# Reading a nanobody interface with a Microbulbifer lipoprotein

The target is a lipoprotein from Microbulbifer, possibly a single domain of it: MMVLTIGCAQHSDSSEIVINEVTGSGTDENKTEFCSDFTVSLESAEDFFRKAKPISLKQLHDEHDYLPCYSYGTASVGSKSCTWEIRAGNTAELKCGTTVQLFACDDCLPPQ

The starting binder is a nanobody: QVQLVESGGGLVQAGGSLRLSCAASGFTLSDNEVWWYRQAPGKEREWVAAIDGDDGGTWYADSVKGRFTISRDNAKNTVYLQMNSLKPEDTAVYYCNVFKEIDEYLFEQYWGQGTQVTVSA

A model of the two together, with the target as the first chain:
Amino acid sequence: MMVLTIGCAQHSDSSEIVINEVTGSGTDENKTEFCSDFTVSLESAEDFFRKAKPISLKQLHDEHDYLPCYSYGTASVGSKSCTWEIRAGNTAELKCGTTVQLFACDDCLPPQ
Amino acid sequence: QVQLVESGGGLVQAGGSLRLSCAASGFTLSDNEVWWYRQAPGKEREWVAAIDGDDGGTWYADSVKGRFTISRDNAKNTVYLQMNSLKPEDTAVYYCNVFKEIDEYLFEQYWGQGTQVTVSA
């Protein structure tokens, strides 16, 4: 039996985010026409969370544009079932139970 | 033990006003960011407004900017959403949501049960 080594790293080393599904896309405020070419594929979601960094609420508000377009889906972190949401402007949230982490990706390409 | 209770919803004519309250018990709201969301029948929940816990910064969705004002009263441990110039499309259940910081980058979300706002034409 192999013993799992506790890596001590934050979320990225020992509790990899596994993107399972893209459930859909949506808009705030019924902005369907504005958001019509915003979608996130499974591969793009995987790439986003691989490249993204965690951010605080202050960073979200101070350093990143809010845009109404989003895609969402399911993910796993270890044995936990989670949901993700990626917004245009390269921000995201990951919800696992009652906890939430926020992310931004400075190096991500615009979604196609 | 953390509880959020929304109140102040009701039926109002288009052009009218309502003030929603989000009162907290079991913790102090003044240190935590509070968001208002709304959900209309058959639609997904959408963000409406936010107020931070630090210096009172506020942010609004474009559809409510200029009509809605979020504020807080720390003495009453309550956040308010003043809604003016209401339109039928503002009809929804309104929820407050608190981001309680666990760590710099990890939060716990708490939701109220919602209060119904109905705007008649």

The binder's CDR3 loop lies along a target strand, where Phe107 and Gln109 form backbone hydrogen bonds with target Val100 and Thr98. Binder Glu33, Trp35, Trp59 and Phe99 gather around a target helix carrying Leu57 and His61, while the framework reaches a target loop at Glu29.

All structures and binding changes here are computed from modelled interfaces, not measured. Each mutant is built from and compared with the baseline, the best design so far.

## 1. A50N, L106F and E108D

Binder Ala50 grazes target His61, Leu106 rests on target Gln101, and Glu108 hydrogen-bonds to target Thr98. If we introduce A50N, L106F and E108D, we see far looser predicted binding. The mutant has no reliable pose, so contacts cannot tell us which mutation is responsible.

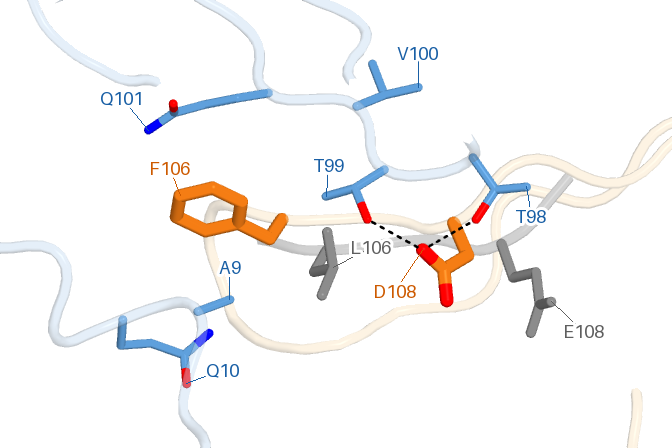
L106F and E108D near target Thr98 and Gln101, with old side chains gray, new ones orange and target residues blue. The close-ups each come from a single predicted structure, whose polar contacts are dashed; the description keeps to bonds found in a majority of the models.

## 2. W59L and Y105F

Binder Trp59 lies against target His61, and Tyr105 covers target Pro54, Ile55 and Ser56. In this binder, W59L with Y105F reduces predicted binding. Phe105 keeps the tyrosine's contacts, but Leu59 hardly reaches the histidine, and Glu108 lets go of target Thr98. Losing tryptophan's broad ring is a plausible cause, though it is not tested alone.

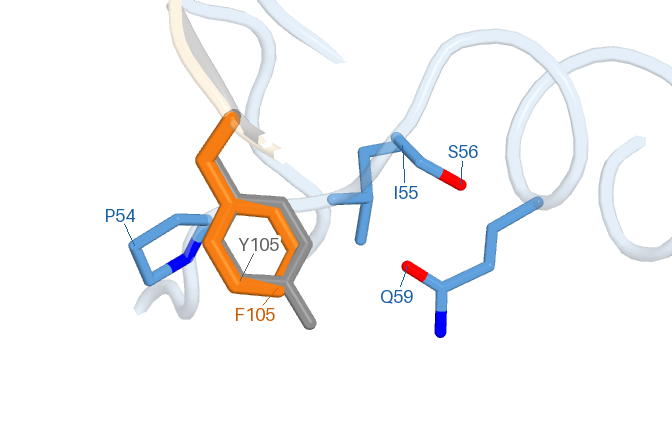
Y105F beside target Pro54, Ile55 and Ser56.

## 3. E33S and F99I

Binder Glu33 touches target Leu57 and hydrogen-bonds to target His61, while Phe99 contacts target Leu57 and Val100. The binder bearing E33S and F99I is predicted to stick worse than the baseline. No dependable pose emerges. Serine may be too short to reach the histidine, or branched isoleucine may fit poorly.

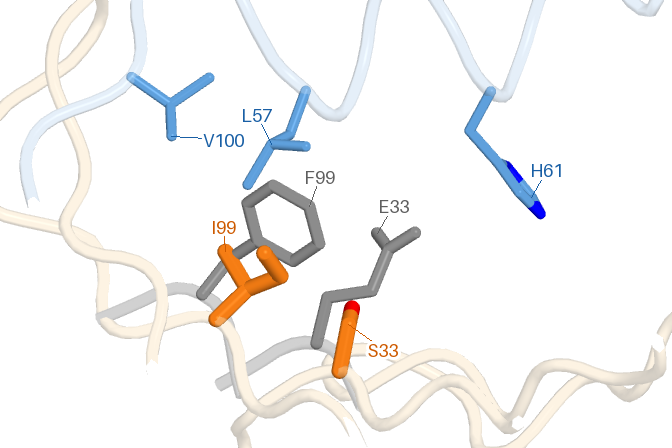
F99I and E33S with target Leu57, His61 and Val100.

## 4. I102L, Y105N and E108K

Binder Ile102 brushes target Thr99, Tyr105 covers target Pro54 through Ser56, and Glu108 bonds to target Thr98. Carrying I102L, Y105N and E108K, the binder is expected to bind worse than the baseline.

Asn105 keeps the packing and adds a hydrogen bond to the backbone of target Ser56. Lys108 still touches the threonine but cannot accept a hydrogen bond as glutamate can, which may explain part of the decline. Binder Ser63 also loses contacts with target Glu29.

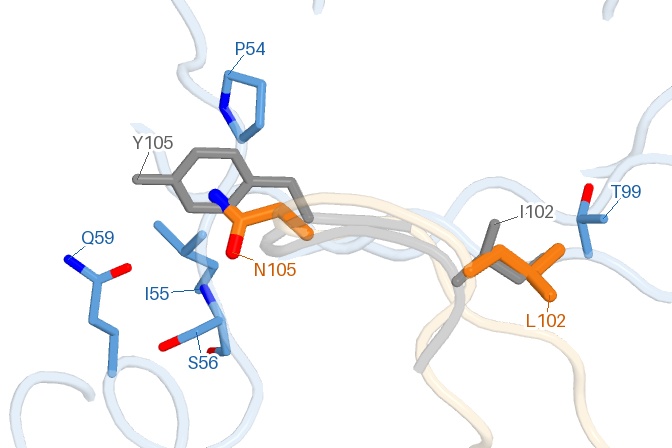
Y105N and I102L near target Pro54, Ile55, Ser56 and Thr99.

## 5. F99P, L106P and F107L

Binder Phe99 and Phe107 both lean on target Leu57, and Leu106 meets target Gln101. If we introduce F99P, L106P and F107L, modelled binding loosens.

The binder adopts a different pose: Pro99 has no lasting contact, Pro106 meets target Ser15, and Leu107 bonds to target Gln101 instead of Val100. Proline restricts the backbone and lacks an amide hydrogen, so two of them may distort the loop's pairing with the strand.

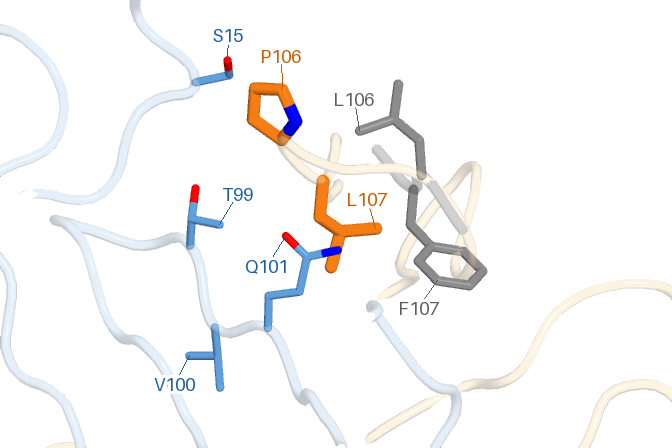
F107L and L106P near target Ser15, Val100 and Gln101, with the old binder laid onto the new pose.

## 6. F99L and F107L

Besides sharing target Leu57, binder Phe99 and Phe107 touch target Val100 and Leu102, respectively. In this binder, F99L with F107L leaves predicted binding about the same, and the baseline stays.

Both leucines contact target Val100, and Leu107 keeps the backbone bond, although some framework contacts with target Glu29 disappear. This hydrophobic patch apparently does not require aromatic rings.

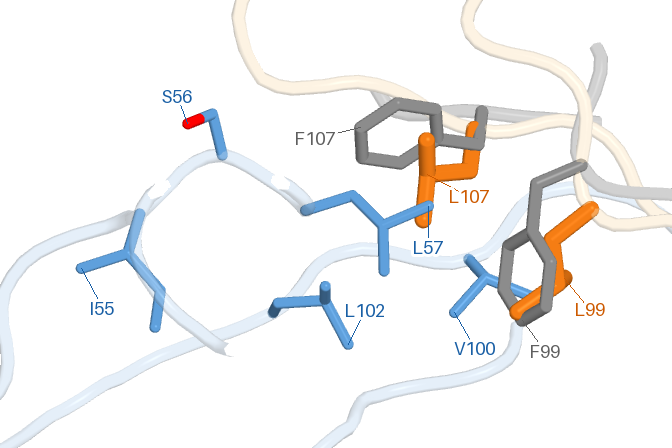
F107L and F99L with target Leu57, Val100 and Leu102.

## 7. I102V and F107H

Binder Ile102 only skims target Thr99, whereas Phe107 sits against target Leu57 and Leu102. The binder bearing I102V and F107H is computed to stick less well than the baseline. Its placement is uncertain, but polar histidine is probably a poor partner for two leucines.

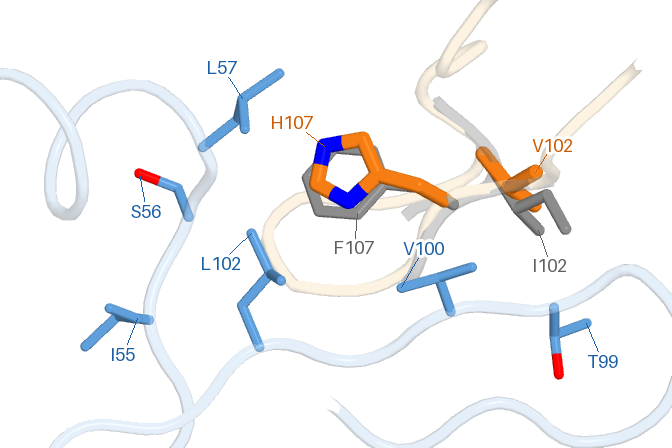
F107H and I102V near target Leu57, Thr99 and Leu102.

## 8. E33S and L106N

Binder Glu33 bonds to target His61 on the helix, and Leu106 rests on target Gln101 on the strand. Carrying E33S and L106N, the binder is predicted to bind far worse than the baseline. There is no trustworthy pose to inspect, but the pair may weaken both parts of the interface at once.

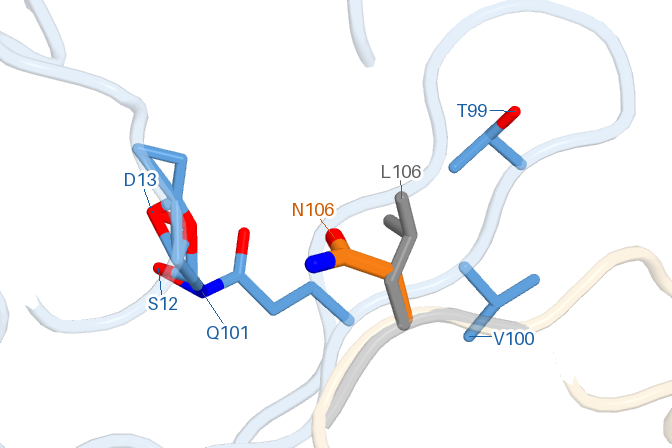
L106N beside target Thr99, Val100 and Gln101.

## 9. D55E and F99L

Binder Asp55 has no stable target contact, while Phe99 touches target Leu57 and Val100. If we introduce D55E and F99L, predicted binding holds roughly steady, and neither is kept.

The pose shifts, Glu55 just reaches target Lys58, and Phe107 gains contact with target Val100. Leu99 retains both of the ring's partners, again suggesting that leucine suffices here.

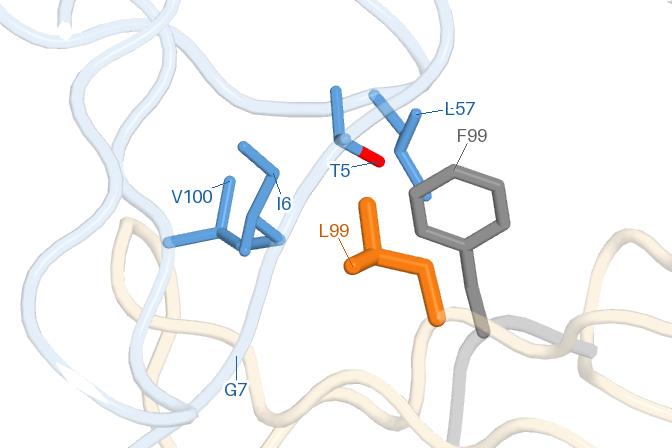
F99L with target Leu57 and Val100.

## 10. L106F, F107L and Q109L

Binder Leu106, Phe107 and Gln109 line the target strand, with Gln109 also hydrogen-bonding to target Lys95. In this binder, L106F, F107L and Q109L sharply reduce predicted binding.

The mutant cannot be placed with confidence. Since F107L was tolerated earlier, suspicion falls on the added bulk at 106 or the lost polar group at 109.

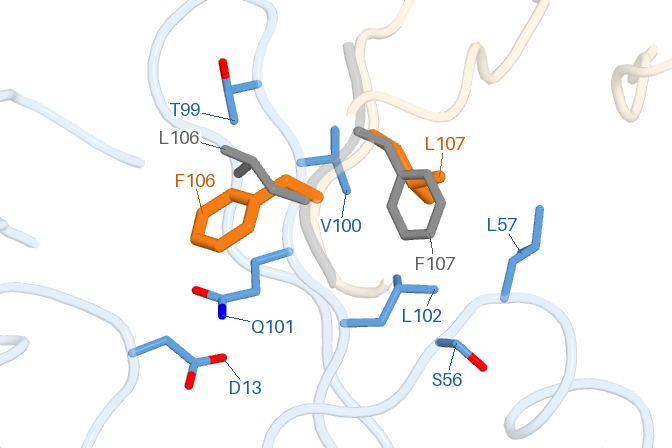
F107L and L106F near target Leu57, Gln101 and Leu102.

## 11. Y105N and Q109E

Binder Tyr105 spans target Pro54 through Ser56, and Gln109 bonds to target Lys95. The binder bearing Y105N and Q109E is expected to stick about as well as the baseline, which remains in place.

Glu109 forms a salt bridge with the lysine and preserves its backbone pairing. However, Asn105 touches only target Ile55, and several framework hydrogen bonds to target Glu29 vanish. The gains and losses may cancel.

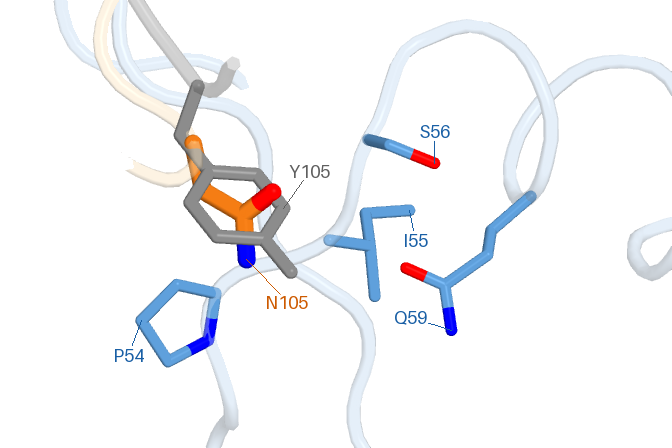
Y105N beside target Pro54, Ile55 and Ser56.

## 12. N32A, D54G and F99L

Binder Asn32 and Asp54 make no consistent target contact, while Phe99 meets target Leu57 and Val100. Carrying N32A, D54G and F99L, the binder is predicted to bind much like the baseline, and the mutations are set aside.

Ala32 and Gly54 remain unengaged, Leu99 keeps both partners, and Phe107 adds packing against target Val100. So small a change in contacts fits the outcome.

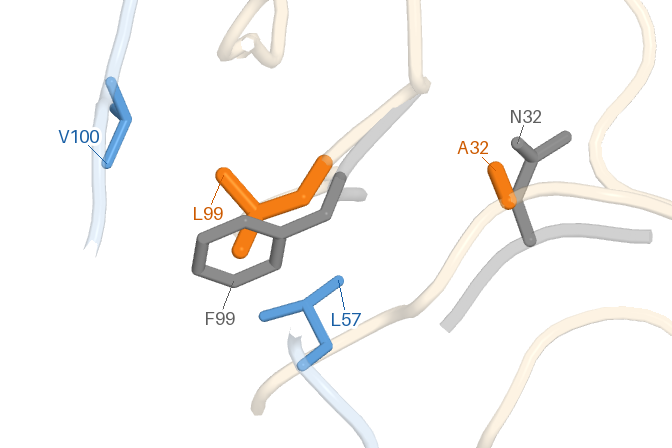
F99L and N32A, shown with target Leu57 and Val100.

## 13. G57R, E101K and F107L

Neither Gly57 nor Glu101 of the binder steadily engages the target, while Phe107 contacts target Leu57 and Leu102. If we introduce G57R, E101K and F107L, we see far tighter predicted binding. This mutant becomes the baseline.

The pose shifts and two salt bridges appear, joining binder Arg57 to target Asp62 and binder Asp54 to target Lys58. Leu107 keeps its backbone bond and touches target Leu57, Lys101 finds no partner, and several framework bonds to target Glu29 are lost. Matching the helix's charges probably drives the gain, although no mutant isolates G57R.

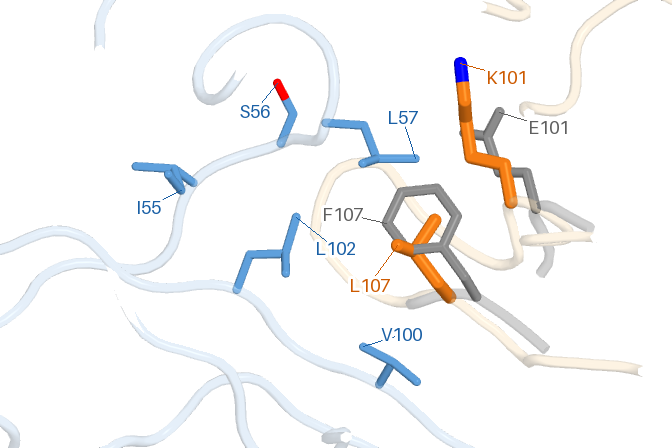
F107L and E101K, shown with target Leu57, Val100 and Leu102.

## 14. W35L and F99L

In the shifted pose, binder Trp35 has no persistent target contact, and Phe99 only brushes target Leu57. In this binder, W35L with F99L boosts predicted binding, and both are carried forward into the baseline.

The leucines engage the target no more than the rings did. Binder Ser63 regains a backbone bond to target Glu29, while Leu107 leaves target Leu57 and Gln109 loses its bond to target Lys95. These contacts do not clearly explain the improvement.

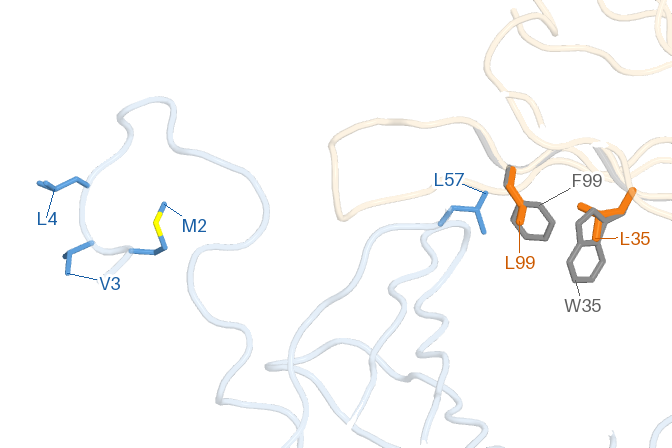
F99L and W35L, shown with target Met2, Val3, Leu4 and Leu57.

## 15. D54E, L107T and Q109H

Binder Asp54 pairs with target Lys58, Leu107 now rests on target Val100 and Leu102, and Gln109 also touches that valine. The binder bearing D54E, L107T and Q109H is predicted to stick far worse than the baseline.

Glu54 loses the salt bridge despite keeping its charge, and Thr107 keeps only its backbone bond. His109 preserves the glutamine's contacts, so the lost bridge and hydrophobic packing are the likelier causes.

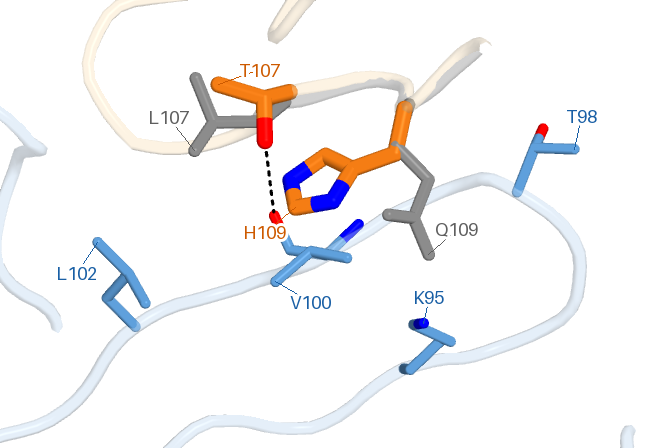
L107T and Q109H near target Lys95, Thr98, Val100 and Leu102.

## 16. Y105T, L107F and Q109R

Binder Tyr105 covers target Pro54 through Ser56, while Leu107 and Gln109 both lie against target Val100. Carrying Y105T, L107F and Q109R, the binder is expected to bind worse than the baseline.

Phe107 contacts target Leu57 and Leu102, but Thr105 loses target Ser56 and Leu106 loses target Thr99. Arg109 forms a salt bridge with target Glu93 while approaching the like charge of target Lys95. Repulsion and reduced packing may outweigh the new bridge.

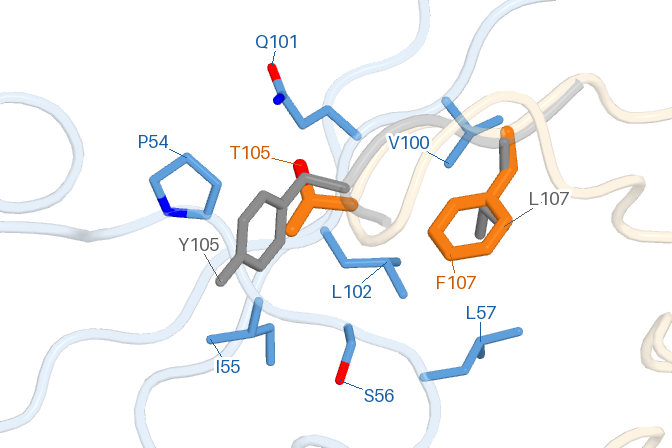
Y105T and L107F near target Pro54, Ile55, Leu57 and Leu102.

## 17. L99W, L107P and E108T

Binder Leu99 grazes target Leu57, Leu107 pairs with the backbone of target Val100, and Glu108 bonds to target Thr98. If we introduce L99W, L107P and E108T, computed binding becomes far looser. No reliable pose is found. Proline could disrupt the strand pairing, though bulky tryptophan or the loss of glutamate may contribute.

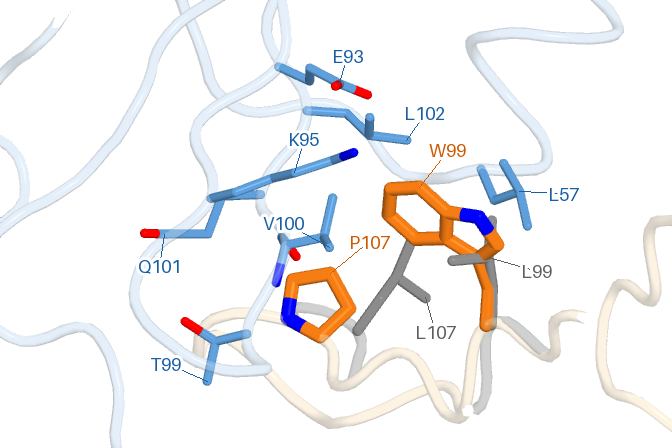
L107P and L99W near target Leu57, Val100 and Leu102, with the mutant laid onto the earlier design's pose.

## The resulting design and the target's preferences

The best design is mutant 14, which carries W35L, G57R, F99L, E101K and F107L: QVQLVESGGGLVQAGGSLRLSCAASGFTLSDNEVLWYRQAPGKEREWVAAIDGDDGRTWYADSVKGRFTISRDNAKNTVYLQMNSLKPEDTAVYYCNVLKKIDEYLLEQYWGQGTQVTVSA

It is predicted to bind far better than the start, and its interface is modelled with confidence.

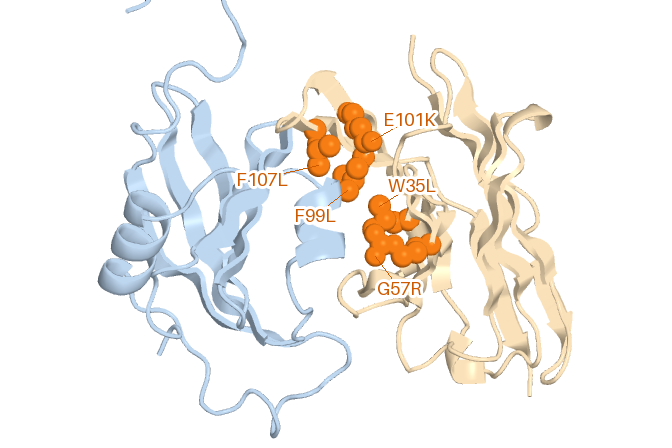
The final complex, with the target pale blue, the binder pale orange and side chains that differ from the start as orange spheres.

Because mutations came in groups, preferences at single positions are inferences. At the target helix, the predictions favor complementary charges: binder Arg57 opposite target Asp62, and binder Asp54 opposite target Lys58. They also favor surrounding target His61 with the hydrogen-bonding Glu33 and the broad ring of Trp59. Framework bonds to target Glu29 appear more expendable.

Along the target strand, the predictions favor intact backbone pairing at binder positions 107 and 109, with a hydrophobic side chain at 107 and glutamine, or possibly glutamate, at 109. Every mutant that replaces Leu106 or Glu108 fares worse. Tyr105 covers target Pro54 through Ser56, and leucines suffice at binder positions 35 and 99.

The predictions disfavor prolines in this part of CDR3, polar residues at 107, serine at 33, a longer acid at 54, and a positive charge beside target Lys95.